# Shaping a minibinder for a dehydratase medium subunit

A surface that mixes charged side chains, nonpolar patches and exposed backbone poses a chemical problem: a binder must cover the nonpolar parts without leaving polar groups cut off from both water and a partner. The site considered here, on the dehydratase medium subunit from Propionibacterium, is such a surface. Every structure and outcome below is a prediction, and none rests on a binding measurement.

Target sequence: MRIVEQTRPTIGVGVGPGASAECIDLIRVGMEEEGVPGSVTRADAGDAAALAHGAALASRLGVGVGVDGRRVAVTTEKLDAARPYLVLDVDAGPERVRAMGADAARLVKRMPLIGIGGDRSGSSRNRGHQ

Starting design, a helical minibinder of 94 residues: GWTPAEDRNKIESFRQPLAAMDDGLELVAIFMNTAIFVEALQKRRPELVPEALAVLEATMERAEESAAENPGDEELRQSVAEEQARLEEIRRQQ

Predicted structure:
């Protein structure tokens, strides 16, 4: 009997030099909150955009997150490596960094992304009619 | 916050997913995210909204074509209908 070995597919998370453990942990928490697992791979070089795209290409889910010492990027395998879908400076704060992890999972699930609007003050509702 | 150059780059970046994808629910997801951005842009940079709206309209056209080609896909049909209503509201604010 052949057992079908199906490892659960994961979002790729590419981690470069200078990425903080706190940042990586926040991204993982965001993914976990959205119910899609990630797999971390460390690299010797690359900026967040390049790391994200490489991680997307290696992912069976086609979604990647890249983290360097300055930025987080989220992208898909179908996009240009130089133009990730989302980019965030890590100095934007832990809530925003965690949301990038959630958004990677939301890309897999085809859901609205938290970080897409860029609004710093009181969020607009996506479907506000009040 | 976002600068005008970042907003222009983002508008351009939405054209990539539109060109790359042909799955109806992916197209609806692209539409939803582009619409969220356009709604924020209406407040932040209203002068850029016409360009962003053109991308949003092209995305809806693709999603509608997908739904028409897949009439049995109730999830797709309902998702397109919901986003059509959103597009009408965005247009009204222009």
């Amino acid at each position: 009997m052949r057992i079908v070995e199906q490892t659960r597919p994961t979002i790729g998370v590419g981690v470069g030099p200078g990425a903080s453990a706190e940042c990586i942990d926040l991204i993982r928490v965001g993914m976990e909150e959205e119910g899609v697992p990630g797999s971390v791979t460390r690299a010797d070089a690359g900026d967040a955009a390049a790391l994200a795209h490489g991680a997307a290409l290696a992912s069976r889910l086609g979604v990647g997150v890249g983290v360097d010492g300055r930025r987080v990027a989220v992208t898909t395998e179908k996009l240009d490596a130089a133009r990730p879908y989302l980019v965030l400076d890590v100095d934007a704060g832990p809530e925003r960094v965690r949301a990038m992890g959630a958004d990677a999972a939301r890309l897999v699930k085809r859901m609205p992304l938290i970080g897409i609007g860029g609004d710093r003050s009181g969020s607009s509702r996506n479907r506000g009619h009040q | 916050g976002w600068t005008p150059a970042e907003d222009r780059n983002k508008i351009e970046s939405f054209r990539q997913p539109l060109a790359a994808m042909d799955d109806g629910l992916e197209l609806v997801a692209i539409f939803m995210n582009t619409a969220i951005f356009v709604e924020a842009l209406q407040k932040r940079r209203p002068e850029l909204v016409p360009e962003a709206l053109a991308v949003l309209e092209a995305t809806m056209e693709r999603a509608e074509e997908s739904a028409a080609e897949n009439p049995g896909d109730e999830e797709l049909r309902q998702s397109v209908a919901e986003e059509q209503a959103r597009l009408e509201e965005i247009r009204r604010q222009q």

Each step makes one swap in the binder and is compared with the baseline, the best design so far. A swap is carried forward only if its variant becomes the new baseline.

## Helix 1, helix 2 and the connecting loop

Step 1 is p.Gln16Glu. In helix 1, Gln16 hydrogen-bonds to the backbone of target Asp80 and Arg83 and rests against Arg83. The variant is far inferior by the score, and its placement on the target is uncertain. Glutamate lacks the amide's hydrogen-bond donor and brings a negative charge near Asp80, which may explain the result.

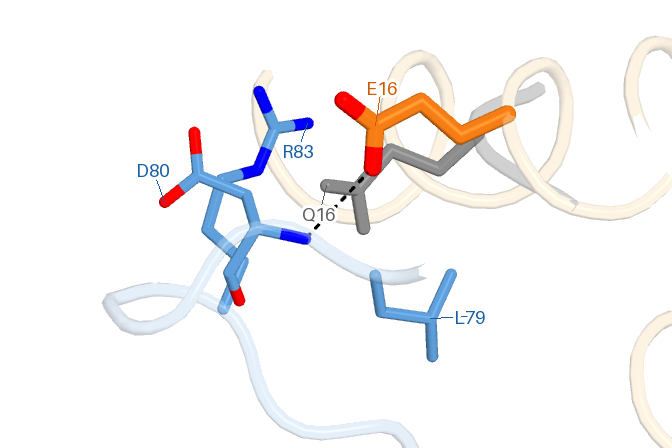
The p.Gln16Glu swap, with the old side chain in gray, the new one in orange, and target Leu79, Asp80 and Arg83 in blue. In every panel, a dashed line is a polar contact in that particular model; a bond that most other predictions lack is treated as absent in the text.

Step 2, p.Ile36Met, alters a helix 2 residue that lies against target Pro112 and Ile116. A large predicted loss follows, with no reliable binding geometry. The longer, more flexible methionine probably fits this nonpolar patch less snugly.

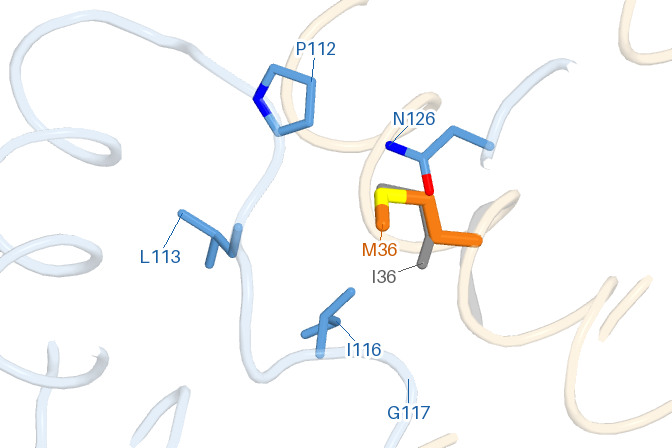
The p.Ile36Met variant laid onto the baseline pose, near target Pro112, Leu113 and Ile116.

In step 3, p.Asp23Thr replaces the loop aspartate that forms a salt bridge with target Arg110. By the score it is far inferior. No dependable complex emerges, plausibly because neutral threonine cannot complete the ion pair.

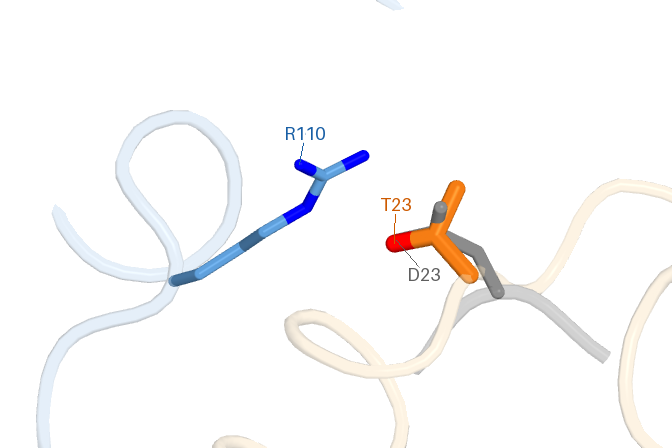
The p.Asp23Thr variant laid onto the baseline pose, beside target Arg110.

Step 4 is p.Glu26Ala, at a helix 2 position that forms salt bridges with target Lys78 and Arg110. The predicted loss is large, and the binder's position becomes unclear. Alanine has neither the charge nor the reach of glutamate, and either could matter beside these long basic side chains.

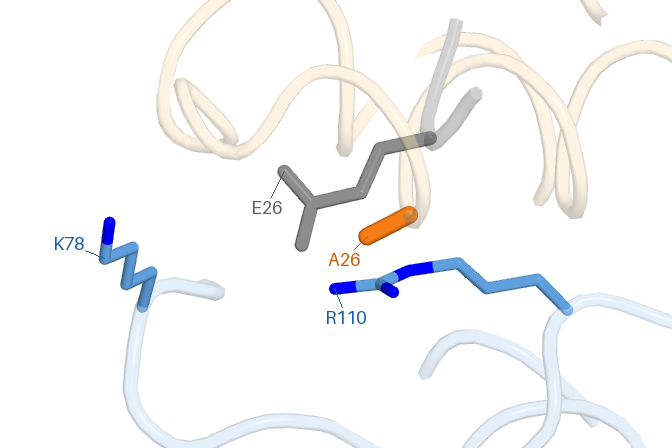
The p.Glu26Ala swap with target Lys78 and Arg110.

Step 5, p.Ile36Leu, returns to the isoleucine that covers target Pro112 and Ile116. This variant is far inferior by the score and cannot be placed with confidence. Leucine matches isoleucine in size but, like methionine, lacks its branch at the beta carbon, so shape appears to count here as well as nonpolar character.

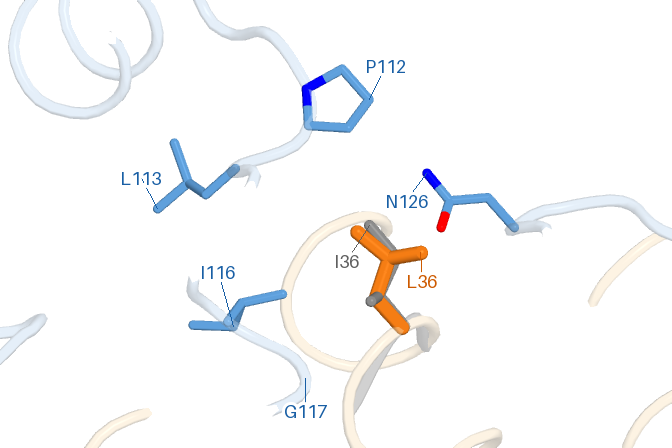
The p.Ile36Leu variant overlaid on the baseline pose, with target Pro112, Leu113 and Ile116.

Step 6 makes p.Leu25Val in helix 2, where Leu25 only grazes target Arg110. The result is a large predicted loss, without a trustworthy arrangement of the two chains. So faint a contact explains little, although valine's lower helix propensity may contribute.

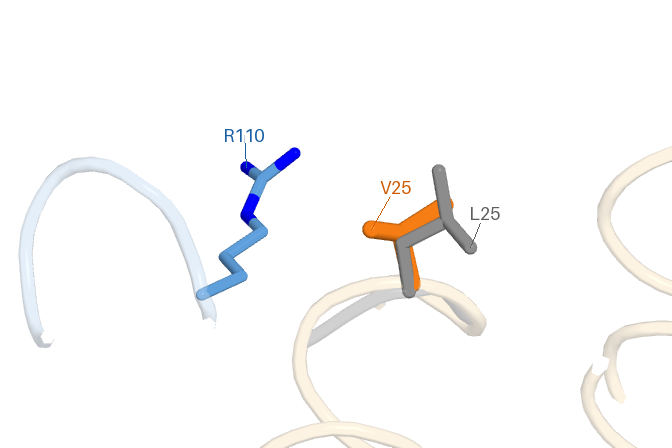
The p.Leu25Val variant overlaid on the baseline pose, next to target Arg110.

## The outer positions and the edge of helix 1

Step 7 is p.Arg86Ala. Binder Arg86, in helix 4, has no lasting contact with the target. The variant proves far inferior by the score, and its docking is uncertain. Interface contacts do not account for this.

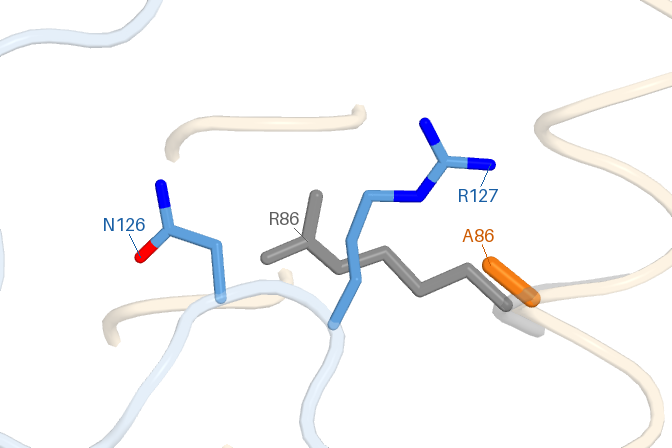
The p.Arg86Ala variant set onto the baseline pose, with target Asn126 and Arg127.

Step 8, p.Gln16Phe, puts an aromatic ring in place of the amide that bonds to the backbone of target Asp80 and Arg83. It brings a large predicted loss and leaves the binding mode unresolved. Neither phenylalanine nor glutamate offers a side-chain donor, which suggests that this position needs one.

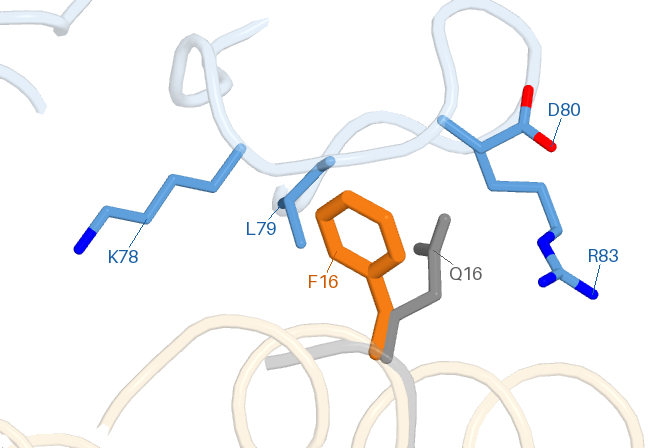
The p.Gln16Phe variant set onto the baseline pose, with target Lys78, Leu79, Asp80 and Arg83.

In step 9, p.Lys43Ser shortens a helix 2 side chain that makes no consistent target contact. By the score the variant is far inferior, and no clear complex is predicted. The contacts offer no reason, though serine may weaken the helix.

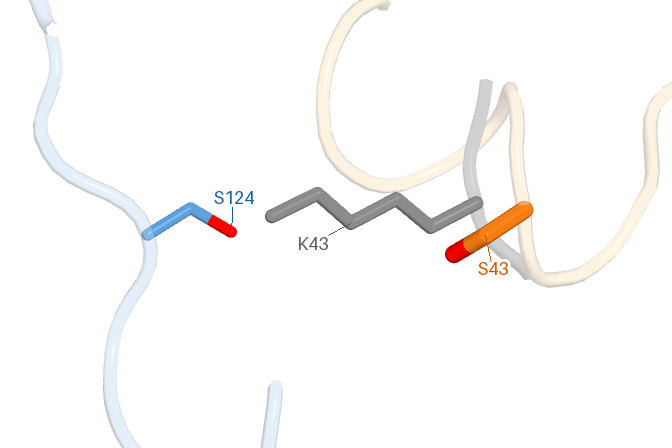
The p.Lys43Ser variant laid onto the baseline pose, with target Ser124.

Step 10, p.Arg86Glu, reverses the charge of the binder arginine that lacks a regular target partner. The predicted loss is large, and the placement unreliable. Both alanine and glutamate remove a positive charge, so an effect on the binder's own fold or charge balance is possible.

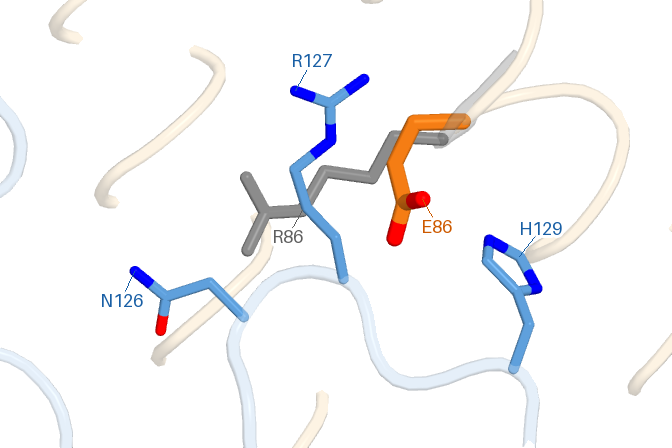
The p.Arg86Glu variant laid onto the baseline pose, with target Asn126, Arg127 and His129.

Step 11 is p.Glu12Tyr, at a helix 1 position that just brushes target Arg83. The variant is inferior by the score. Tyr12 now lies against Arg83, while binder Gln16 stops doing so, and the ring may be displacing a more useful contact than it supplies.

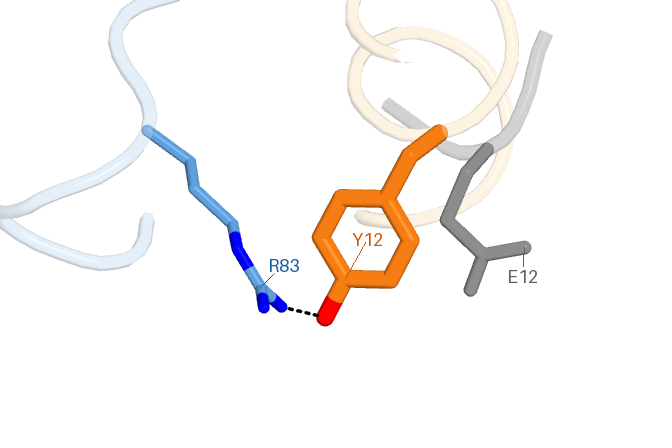
The p.Glu12Tyr swap beside target Arg83.

Step 12 makes p.Glu82Arg in helix 4, where the glutamate has no persistent contact with the target. A predicted loss results. The variant's position is uncertain, and the contacts leave the cause unexplained.

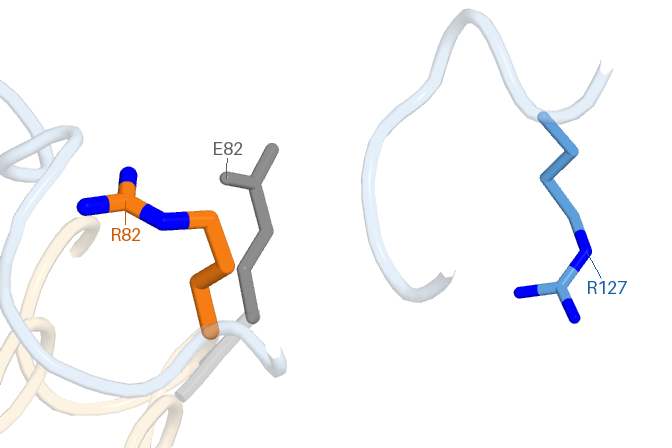
The p.Glu82Arg swap with target Arg127.

Step 13, p.Glu12Asp, shortens the glutamate that skims target Arg83. By the score the variant is about level with the baseline, which remains the starting design. Asp12 touches Arg83 just as lightly, and binder Gln16 loses its hydrogen bond to that residue's backbone. Keeping the charge without adding bulk seems to be tolerated.

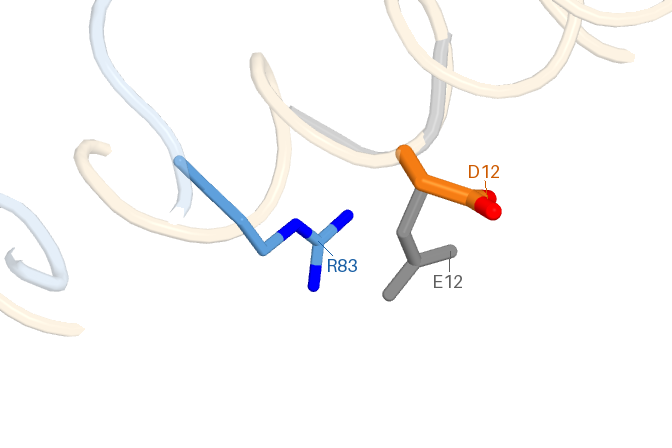
The p.Glu12Asp swap beside target Arg83.

## The faces opposite target Tyr85 and Leu113

Step 14 is p.Pro17Leu. Pro17 sits in helix 1, against target Leu79 and Tyr85. The variant is far superior by the score and becomes the baseline.

Leu17 keeps the same partners, but the binder shifts on the target. Binder Glu12 settles against target Arg83, and binder Ser13 meets Leu79 and hydrogen-bonds to the Arg83 backbone. In exchange, binder Gln16 gives up its contacts with Arg83, and binder Glu26 loses its salt bridge with target Lys78. Two effects probably combine: leucine offers more nonpolar surface to Leu79 and Tyr85, and it supplies the backbone NH that proline lacks, allowing a more regular helix.

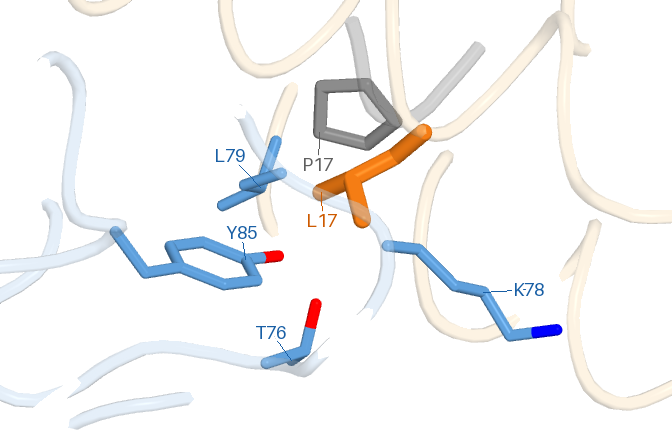
The p.Pro17Leu swap with target Thr76, Lys78, Leu79 and Tyr85.

Step 15 makes p.Asn33His on the Leu17 baseline. In helix 2, Asn33 rests against target Leu113 and hydrogen-bonds to its backbone. The swap causes a large predicted loss, and the complex is no longer well defined. Histidine can also form hydrogen bonds, but its larger ring probably cannot do so in the same space and at the same angle.

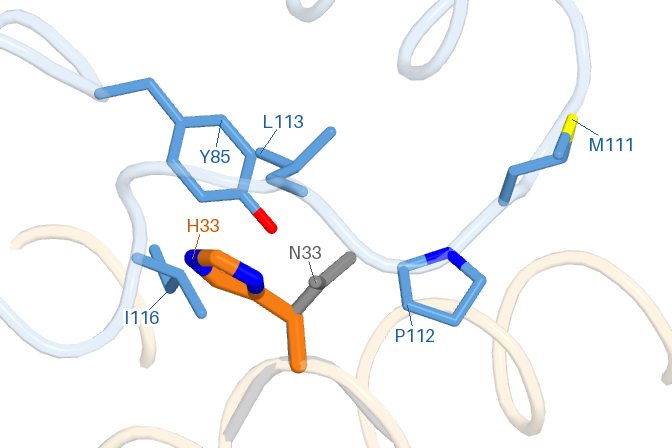
The p.Asn33His variant overlaid on the baseline pose, with target Tyr85, Pro112, Leu113 and Ile116.

Step 16, p.Ser13Ile, replaces the helix 1 serine that touches target Leu79 and bonds to the backbone of target Arg83. It yields a predicted gain, so the baseline now carries both Ile13 and Leu17.

Ile13 cannot make the serine's hydrogen bond, but it fits against target Leu79, Arg83 and Tyr85. Elsewhere, binder Asn33 gains contact with target Ile116, binder Gln16 no longer presses against target Asp80, and binder Arg44 loses its bond to the backbone of target Gly117. Position 13 lies one helical turn from Leu17, and a continuous nonpolar ridge over Leu79 and Tyr85 is likely worth more than the bonds given up.

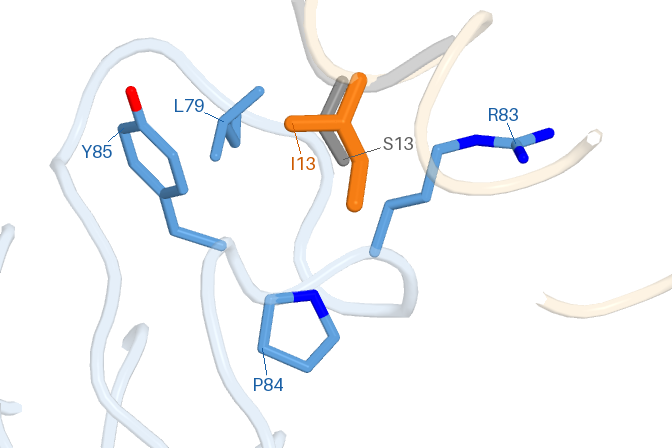
The p.Ser13Ile swap with target Leu79, Arg83, Pro84 and Tyr85.

## The C-terminal part of helix 2

Step 17 is p.Lys43Val. In the current baseline, Lys43 makes only glancing contact with target Gln130. There is no appreciable predicted gain or loss, and the baseline stands. Val43 has no regular target partner, and binder Asn33 loses its contact with target Ile116, apparently at little cost.

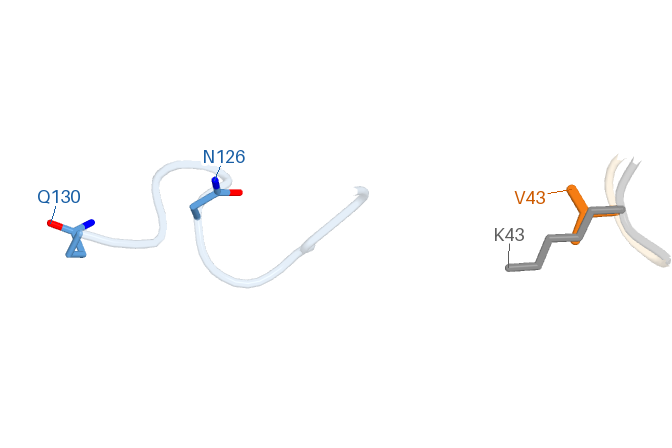
The p.Lys43Val swap with target Asn126 and Gln130.

Step 18, p.Lys43Glu, reverses the charge of the same lysine at the fringe of target Gln130. The variant is roughly equal by the score and is not kept. Glu43 makes no lasting target contact, while binder Trp2 comes to rest against target Gly118. Position 43 seems to add little directly, so the earlier loss with serine may reflect that particular residue or a more fragile baseline.

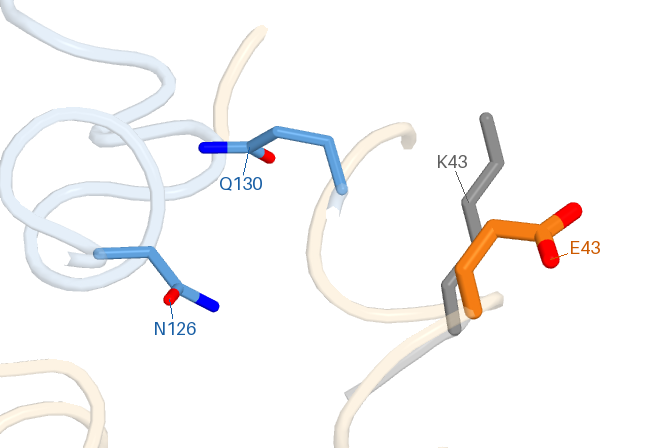
The p.Lys43Glu swap with target Asn126 and Gln130.

## The whole interface

The best design of the series carries p.Ser13Ile and p.Pro17Leu. It is far superior to the starting design by the score, and its interface is predicted with confidence.

Final sequence: GWTPAEDRNKIEIFRQLLAAMDDGLELVAIFMNTAIFVEALQKRRPELVPEALAVLEATMERAEESAAENPGDEELRQSVAEEQARLEEIRRQQ

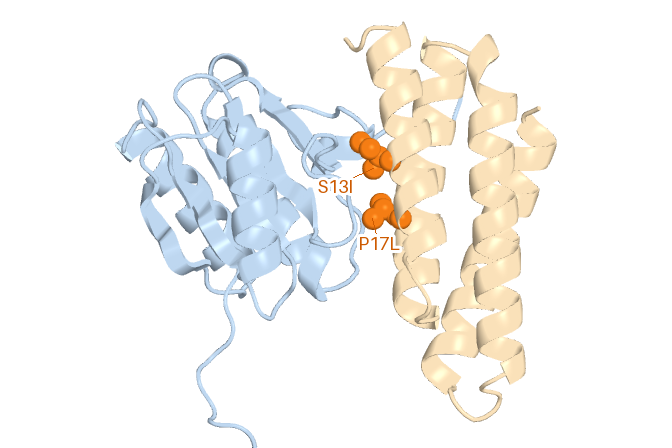
The final complex, with the target in pale blue, the binder in pale orange, and the changed side chains, Ile13 and Leu17, as orange spheres.

The predictions favor a binder that covers two nonpolar patches. On helix 1, Ile13 and Leu17 suit target Leu79 and Tyr85 better than serine and proline do, while binder Phe14, which is never varied, spans target Tyr85 and Ile116. On helix 2, Ile36 covers target Pro112 and Ile116, and its beta-branched shape is preferred to leucine or methionine.

Around these patches, the predictions favor specific polar partners. The amides of binder Gln16 and Asn33 bond to the target backbone at Asp80 and Leu113, respectively. The acidic binder residues Asp23 and Glu26 meet target Arg110, the first through a salt bridge, with binder Leu25 alongside.

The changes to avoid are replacing those amides with acids or rings, removing either acid near Arg110, and placing tyrosine at binder position 12 or valine at 25. Binder Glu82 and Arg86 are also best retained, at least on the evidence of the starting design, although neither holds the target directly. Binder position 43 accepts valine or glutamate once Ile13 and Leu17 are present, but neither offers a predicted gain.